The target is Replication gene B protein.

Target sequence: MTVMTLNLVEKQPAAMRRIIGKHLAVPRWQDTCDYYNQMMERERLTVCFHAQLKQRHATMCFEEMNDVERERLVCAIDELRGAFSKRRQVGASEYAYISFLTVSQRRTLFMHAGLTEKEFNQPYWRINEESCYWRDALFRALRELFSLFEYAPTILTSVKPEQYLH

Starting binder sequence: SEILKEFEKEHPDLYQALAKKFSQRTINGLLDVLEFAVQQGYDDEQLRKWVKDNIGDDPDILEALLILFRAIKRKHNQ

Co-folded model of the target and the binder:
Amino acid sequence: MTVMTLNLVEKQPAAMRRIIGKHLAVPRWQDTCDYYNQMMERERLTVCFHAQLKQRHATMCFEEMNDVERERLVCAIDELRGAFSKRRQVGASEYAYISFLTVSQRRTLFMHAGLTEKEFNQPYWRINEESCYWRDALFRALRELFSLFEYAPTILTSVKPEQYLH
Amino acid sequence: SEILKEFEKEHPDLYQALAKKFSQRTINGLLDVLEFAVQQGYDDEQLRKWVKDNIGDDPDILEALLILFRAIKRKHNQ
């Protein structure tokens, strides 16, 4: 009986991915609120980009957003926390790790690196060519995202007893 | 690497297909990806999808990478 132990969500069996996704869709507003509000603007821009929100949202507090915006942001933060984990990079070069990100996660990494569609649309294997001028920026951005999400709150469905009394 | 040297001996035409398209540095990077895929428990179908999505549709390149992947997997299981 094989239980998936892979660190990346997309490598999980389909049933396990649905369970993980279900937990990710039930946000714990307070922890996410404080975490997002404490980010620097550059970090908020990256998270909002992944959440398919606009640049103006990066200047807003979490509480100023509507319910749809908050849900997107919570889901994006939790996905990025799972995607940018030093523990999941054990024994892998930056090149190998980035190659296993989803297209959406890779877009977010490139955006955070200050890279555009020009670089993103190049075949990924070119990152190892001597002429690749954007490799260092991409690897630096990866390390920055590892640092950002190292302490991200886990978005779980834990409901505190006090919530039932009100 | 030792796996690449053996591959060149056993599959010289496929090695030439790799060397024609990729620099040696890029080939070494692809070996790192294959080793990571082995560590992550990829099967052949998952690797085929990865190659199609990230490298392209060239059947000689796909065959070369699959043979290398299986060789790495055999060594990893020793």

All structures and outcomes here come from computed predictions, not from measurements of binding.

## Variant 1

Problem: Should mutating the binder's valine 33 to tryptophan and glutamine 40 to arginine weaken predicted binding relative to the starting design?

Solution: Yes, it is predicted to bind worse. These mutations add bulk and positive charge to helix 3. Neither design settles into a reliable pose, so contacts cannot explain the drop. The start remains the running best.

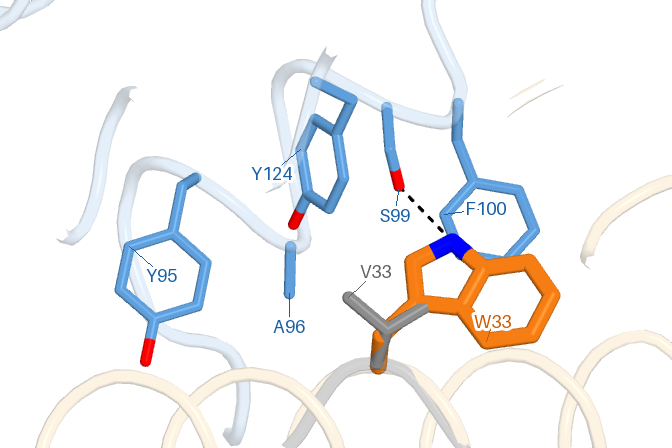
Binder valine 33 to tryptophan near target Tyr95, Ala96 and Phe100, with the old side chain gray, the new orange and target residues blue. Dashes in these pictures mark polar contacts in a single prediction; a bond that most other predictions lack is treated as absent in the text.

## Variant 2

Problem: Would you expect arginine 25 to glutamine and aspartate 32 to arginine to loosen the binder's hold?

Solution: Yes, the modelled hold loosens. Helix 3 loses one positive charge, and a negative one is reversed. The pose remains uncertain, as does the cause, and the start stays.

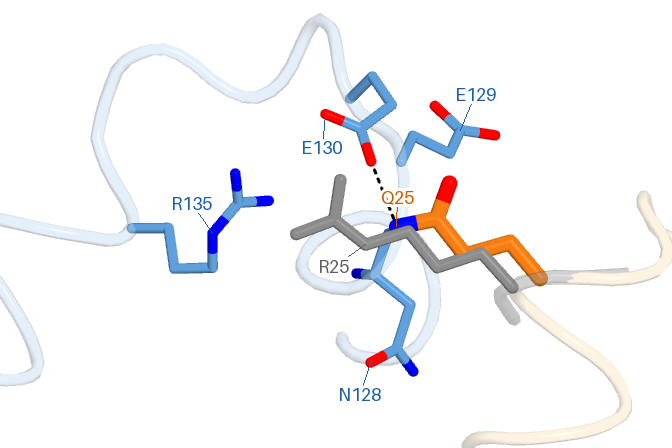
Binder arginine 25 to glutamine near target Asn128, Glu129 and Arg135.

## Variant 3

Problem: What verdict would you give the binder's valine 33 to tryptophan with tyrosine 42 to tryptophan?

Solution: Unfavourable; predicted binding falls, and the start stays. Large rings enter helix 3 and the following loop. Both variants with Trp33 fare worse, hinting at excess bulk, but no dependable pose supports this.

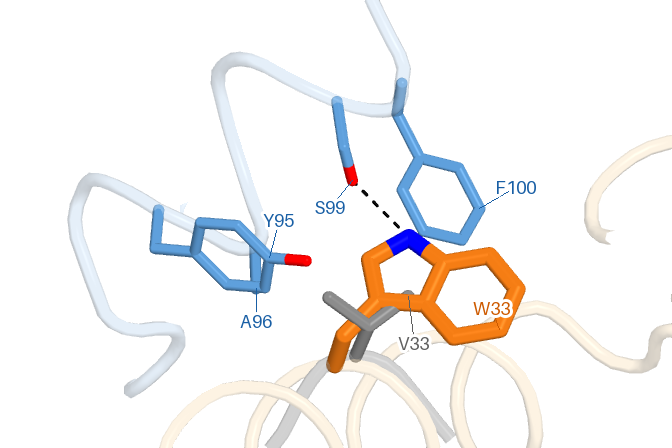
Binder valine 33 to tryptophan near target Tyr95, Ala96, Ser99 and Phe100.

## Variant 4

Problem: Up, down or flat: predicted binding after the binder's isoleucine 61 to proline and arginine 74 to lysine?

Solution: About flat, so the start stays. In helix 5, proline restricts the backbone and lysine preserves a positive charge. There is still no trustworthy interface to interpret.

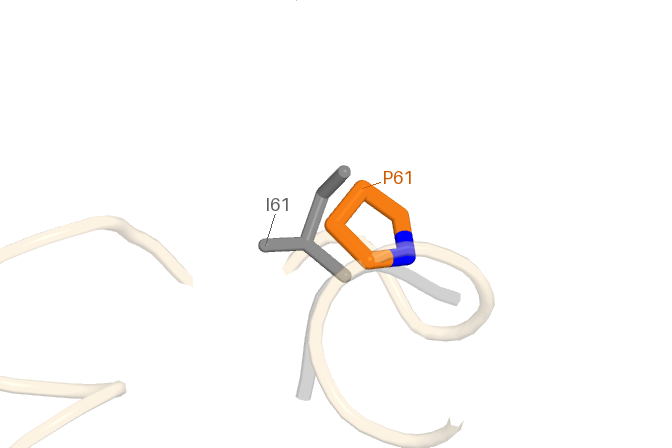
Binder isoleucine 61 to proline, with no target residue close enough to draw.

## Variant 5

Problem: Should the binder with phenylalanine 36 to leucine and tyrosine 42 to isoleucine bind worse than the running best?

Solution: No, it is predicted to bind better and becomes the running best. A well-defined pose appears. Binder Leu36, in helix 3, packs against target Val90, Ala96 and Phe100, while Ile42, in the following loop, meets target Leu6, Leu8 and Phe100. Branched aliphatic side chains may fit this hydrophobic patch better than rings, though neither mutation can be credited alone.

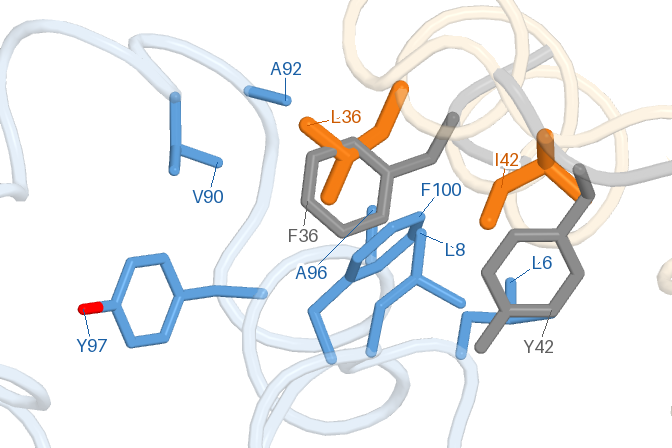
Binder phenylalanine 36 to leucine and tyrosine 42 to isoleucine near target Leu6, Leu8, Val90, Ala96 and Phe100.

## Variant 6

Problem: Would you expect aspartate 44 to glutamate and arginine 74 to lysine to slacken the binder's grip?

Solution: No, the predicted grip tightens, and both carry forward. These positions, in helices 4 and 5, keep their charges and make no lasting target contact before or after. Glutamate favours helices more than aspartate does, so the gain might come through the binder's fold.

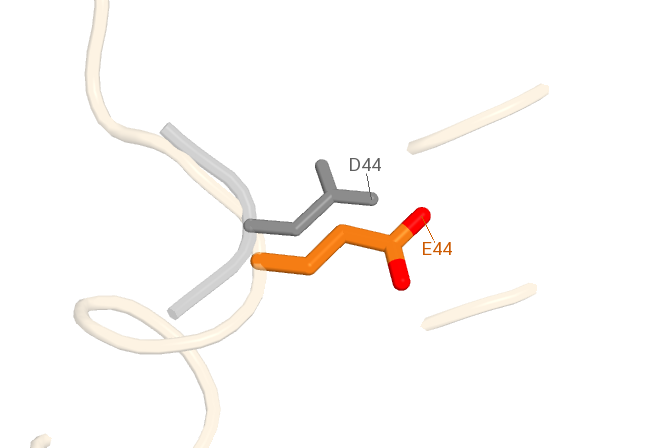
Binder aspartate 44 to glutamate, with no target residue close enough to draw.

## Variant 7

Problem: How would you judge the binder's leucine 68 to methionine with lysine 73 to arginine?

Solution: Favourable; computed binding rises, making this the running best. Both are conservative changes in helix 5. Neither the old nor the new side chains consistently touch the target, so contacts leave the gain unexplained.

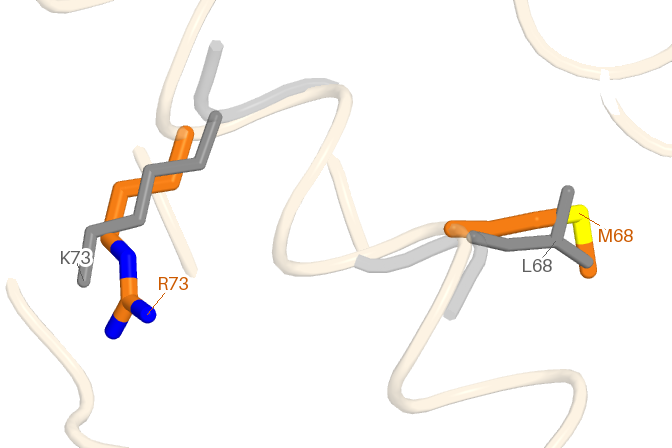
Binder leucine 68 to methionine and lysine 73 to arginine, with no target residue close enough to draw.

## Variant 8

Problem: Does predicted binding rise, fall or hold after the binder's glutamine 40 to methionine and asparagine 54 to leucine?

Solution: It falls sharply, and variant 7 stays. In that design, binder Gln40 in helix 3 rests against target Phe100, and Asn54 in helix 4 against target Tyr124. With hydrophobic replacements the pose becomes unreliable, suggesting that an amide's shape or polarity matters at one or both sites.

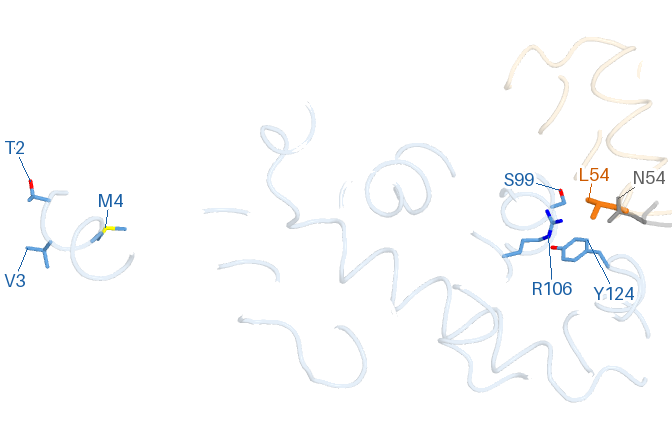
Binder asparagine 54 to leucine near target Thr2, Met4 and Tyr124.

## Variant 9

Problem: Should the binder with threonine 26 to methionine and aspartate 32 to methionine bind worse than the running best?

Solution: Yes, far worse in the prediction, so variant 7 stays. On binder helix 3, Thr26 hydrogen-bonds to target Glu129, and Asp32 to target Ser93. Methionine is a poor substitute in either bond, which plausibly explains why no clear pose survives.

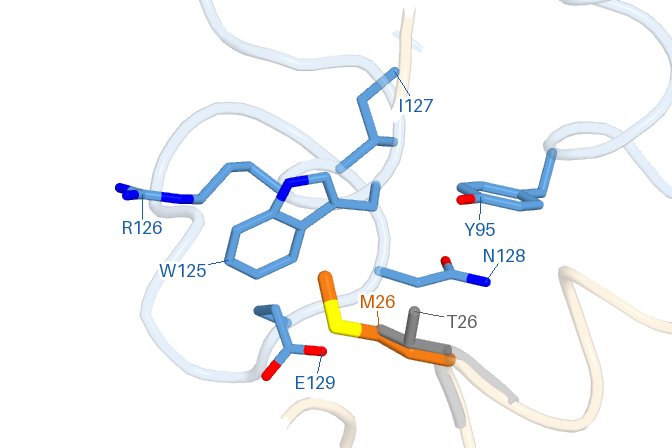
Binder threonine 26 to methionine, laid onto the earlier pose, near target Trp125, Asn128 and Glu129.

## Variant 10

Problem: Would you expect glutamine 40 to asparagine and aspartate 53 to glycine to loosen the binder's hold?

Solution: Yes, the modelled hold loosens greatly and the pose turns uncertain. Asparagine keeps the amide but may be too short to reach target Phe100. Binder Asp53 only grazes target Met4, yet glycine there could destabilise helix 4. Variant 7 stays.

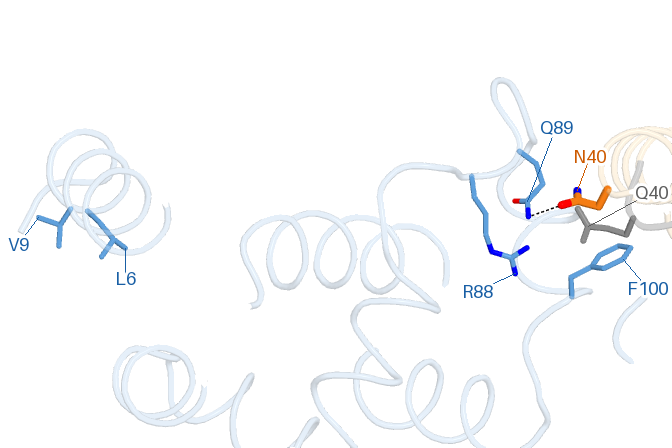
Binder glutamine 40 to asparagine near target Leu6, Val9 and Phe100.

## Variant 11

Problem: What is your verdict on the binder's phenylalanine 22 to isoleucine with glutamine 40 to tyrosine?

Solution: Strongly unfavourable; predicted binding drops, leaving no dependable pose. Binder Phe22, in the loop before helix 3, lies against target Trp125, and isoleucine lacks its broad aromatic face. Tyrosine may also fit poorly where Gln40 meets target Phe100. Variant 7 stays.

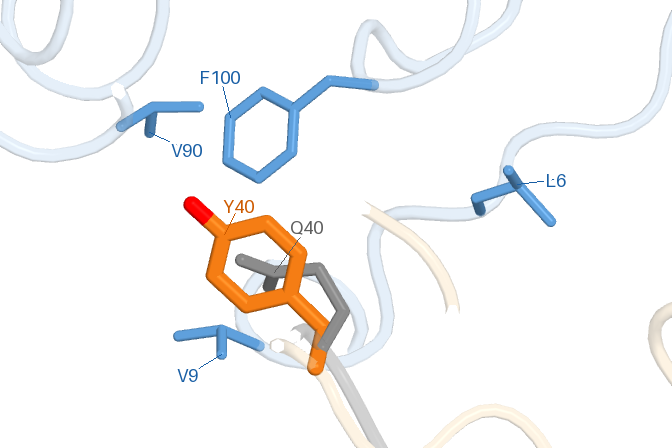
Binder glutamine 40 to tyrosine, laid onto the earlier pose, near target Leu6, Val90 and Phe100.

## Variant 12

Problem: Up, down or flat: predicted binding after the binder's serine 23 to alanine and lysine 49 to arginine?

Solution: Far down, with the pose in doubt. Binder Ser23, in a loop, hydrogen-bonds to target Glu129 through both backbone and side chain, and alanine removes the hydroxyl. That may be the cost, although arginine could also disturb the packing of helix 4's Lys49 against target Met4. Variant 7 stays.

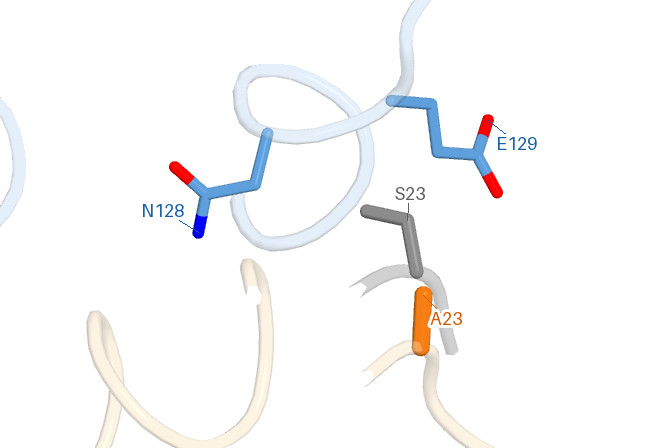
Binder serine 23 to alanine near target Asn128 and Glu129.

## Variant 13

Problem: Should the binder with glutamine 40 to serine and glutamine 46 to glycine bind worse than the running best?

Solution: Yes, it is predicted to bind much worse, with no settled pose. Serine probably falls short of target Phe100. Binder Gln46 merely brushes target Leu8, but glycine could weaken helix 4. Every replacement of Gln40 so far fares worse, though always alongside another mutation. Variant 7 stays.

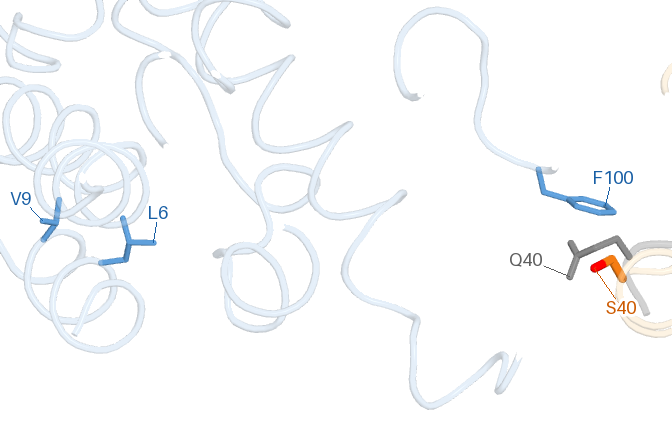
Binder glutamine 40 to serine near target Leu6, Val9 and Phe100.

## Variant 14

Problem: Would you expect valine 33 to leucine and leucine 36 to alanine to slacken the binder's grip?

Solution: Yes, the computed grip slackens drastically and the pose loses definition. On binder helix 3, Val33 nestles among target Tyr95, Ala96, Ser99 and Tyr124, while Leu36 covers target Ala96. Leucine may crowd the first site, consistent with the Trp33 variants, and alanine may leave a gap at the second. Variant 7 stays.

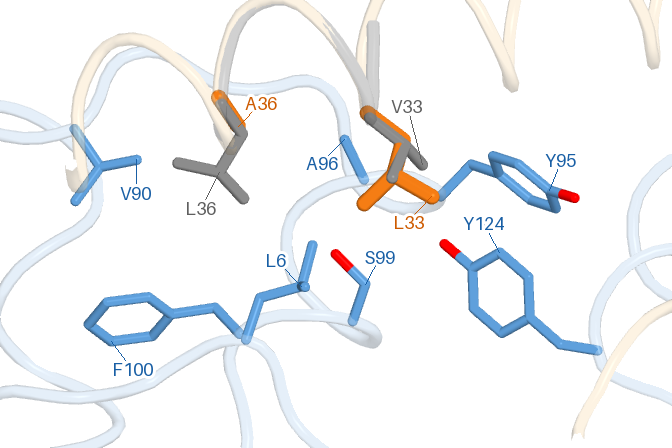
Binder valine 33 to leucine and leucine 36 to alanine, laid onto the earlier pose, near target Tyr95, Ala96, Phe100 and Tyr124.

## Variant 15

Problem: How would you judge the binder's leucine 36 to isoleucine with glutamine 46 to leucine?

Solution: Strongly unfavourable; predicted binding falls and the pose becomes unreliable. Isoleucine matches leucine's size but branches nearer the backbone, which may spoil the fit against target Ala96. Removing the polar Gln46, which skims target Leu8, could also contribute. Variant 7 stays.

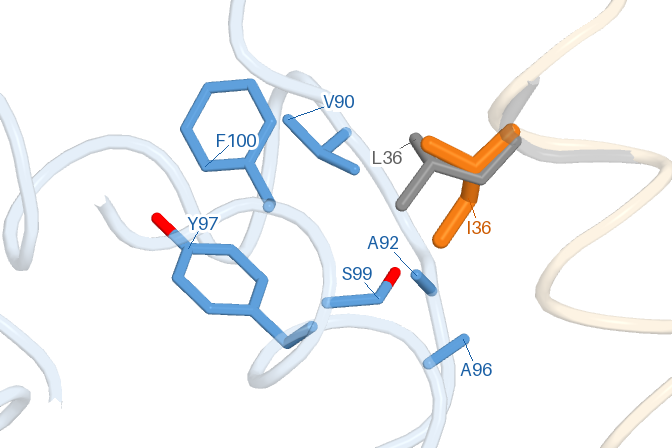
Binder leucine 36 to isoleucine, laid onto the earlier pose, near target Val90, Ala96 and Phe100.

## Variant 16

Problem: Does predicted binding rise, fall or hold after the binder's glutamate 6 to glutamine and isoleucine 72 to alanine?

Solution: It rises, and this becomes the running best. Neither position, in helices 1 and 5, steadily touches the target before or after. Elsewhere, binder Trp50 gains packing against target Val3 while losing its contact with target Leu6 and its hydrogen bond to the target's Met4 backbone. Binder Lys49 also leaves Met4. The target's N-terminus appears to settle differently, but this does not clearly explain the gain.

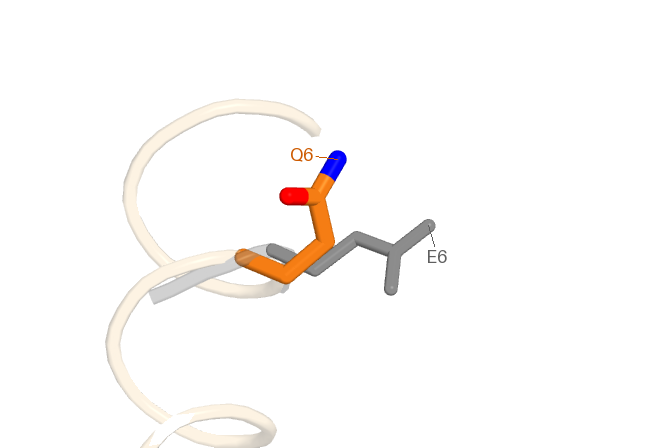
Binder glutamate 6 to glutamine, with no target residue close enough to draw.

## What the predictions favour

The best design overall combines the mutations of variants 5, 6, 7 and 16. It has a confidently modelled interface and is predicted to bind far better than the start.

Final binder sequence: SEILKQFEKEHPDLYQALAKKFSQRTINGLLDVLELAVQQGIDEEQLRKWVKDNIGDDPDILEALLIMFRAARKKHNQ

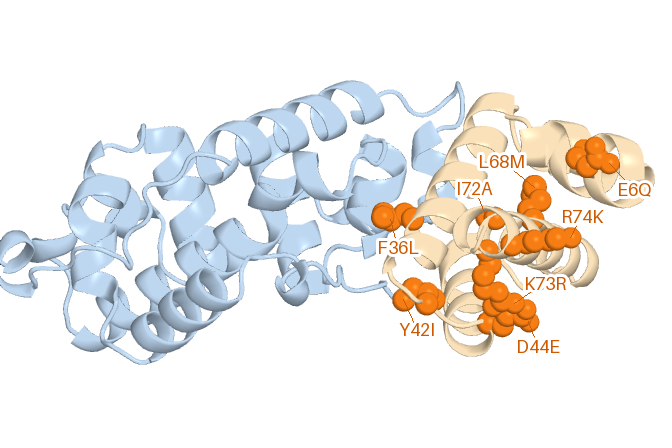
The final complex, with the target pale blue, the binder pale orange and side chains that differ from the start as orange spheres.

Because mutations come in pairs, individual preferences are inferences. The predictions favour closely fitted aliphatic side chains around target Ala96 and Phe100. Binder Val33 is compact, Leu36 reaches target Val90, Ala92, Ala96 and Phe100, and Ile42 meets target Met4 and Phe100. Beside them, binder Gln40 lays its long, uncharged side chain against target Leu6 and Phe100.

Around target Trp125 and Glu129, they favour an aromatic ring and small hydroxyls. Binder Phe22, joined by Lys21, packs against Trp125, while Ser23 and Thr26 hydrogen-bond to Glu129. Binder Asp32 accepts a hydrogen bond from target Ser93, and Arg25 bonds to target Asn128 despite the like charge of target Arg135 nearby.

The target's N-terminus takes an aromatic anchor with polar neighbours. Binder Trp50 packs against target Val3, Met4, Ser99 and Tyr124, and joins Asp53 and Asn54 in hydrogen-bonding to target Thr2.

The predictions argue against enlarging binder position 33, reshaping Leu36, replacing Gln40, stripping polar groups from hydrogen-bonding positions, and putting glycine in helix 4. Once a pose exists, their gains all come from mutations away from the interface that leave these side chains in place.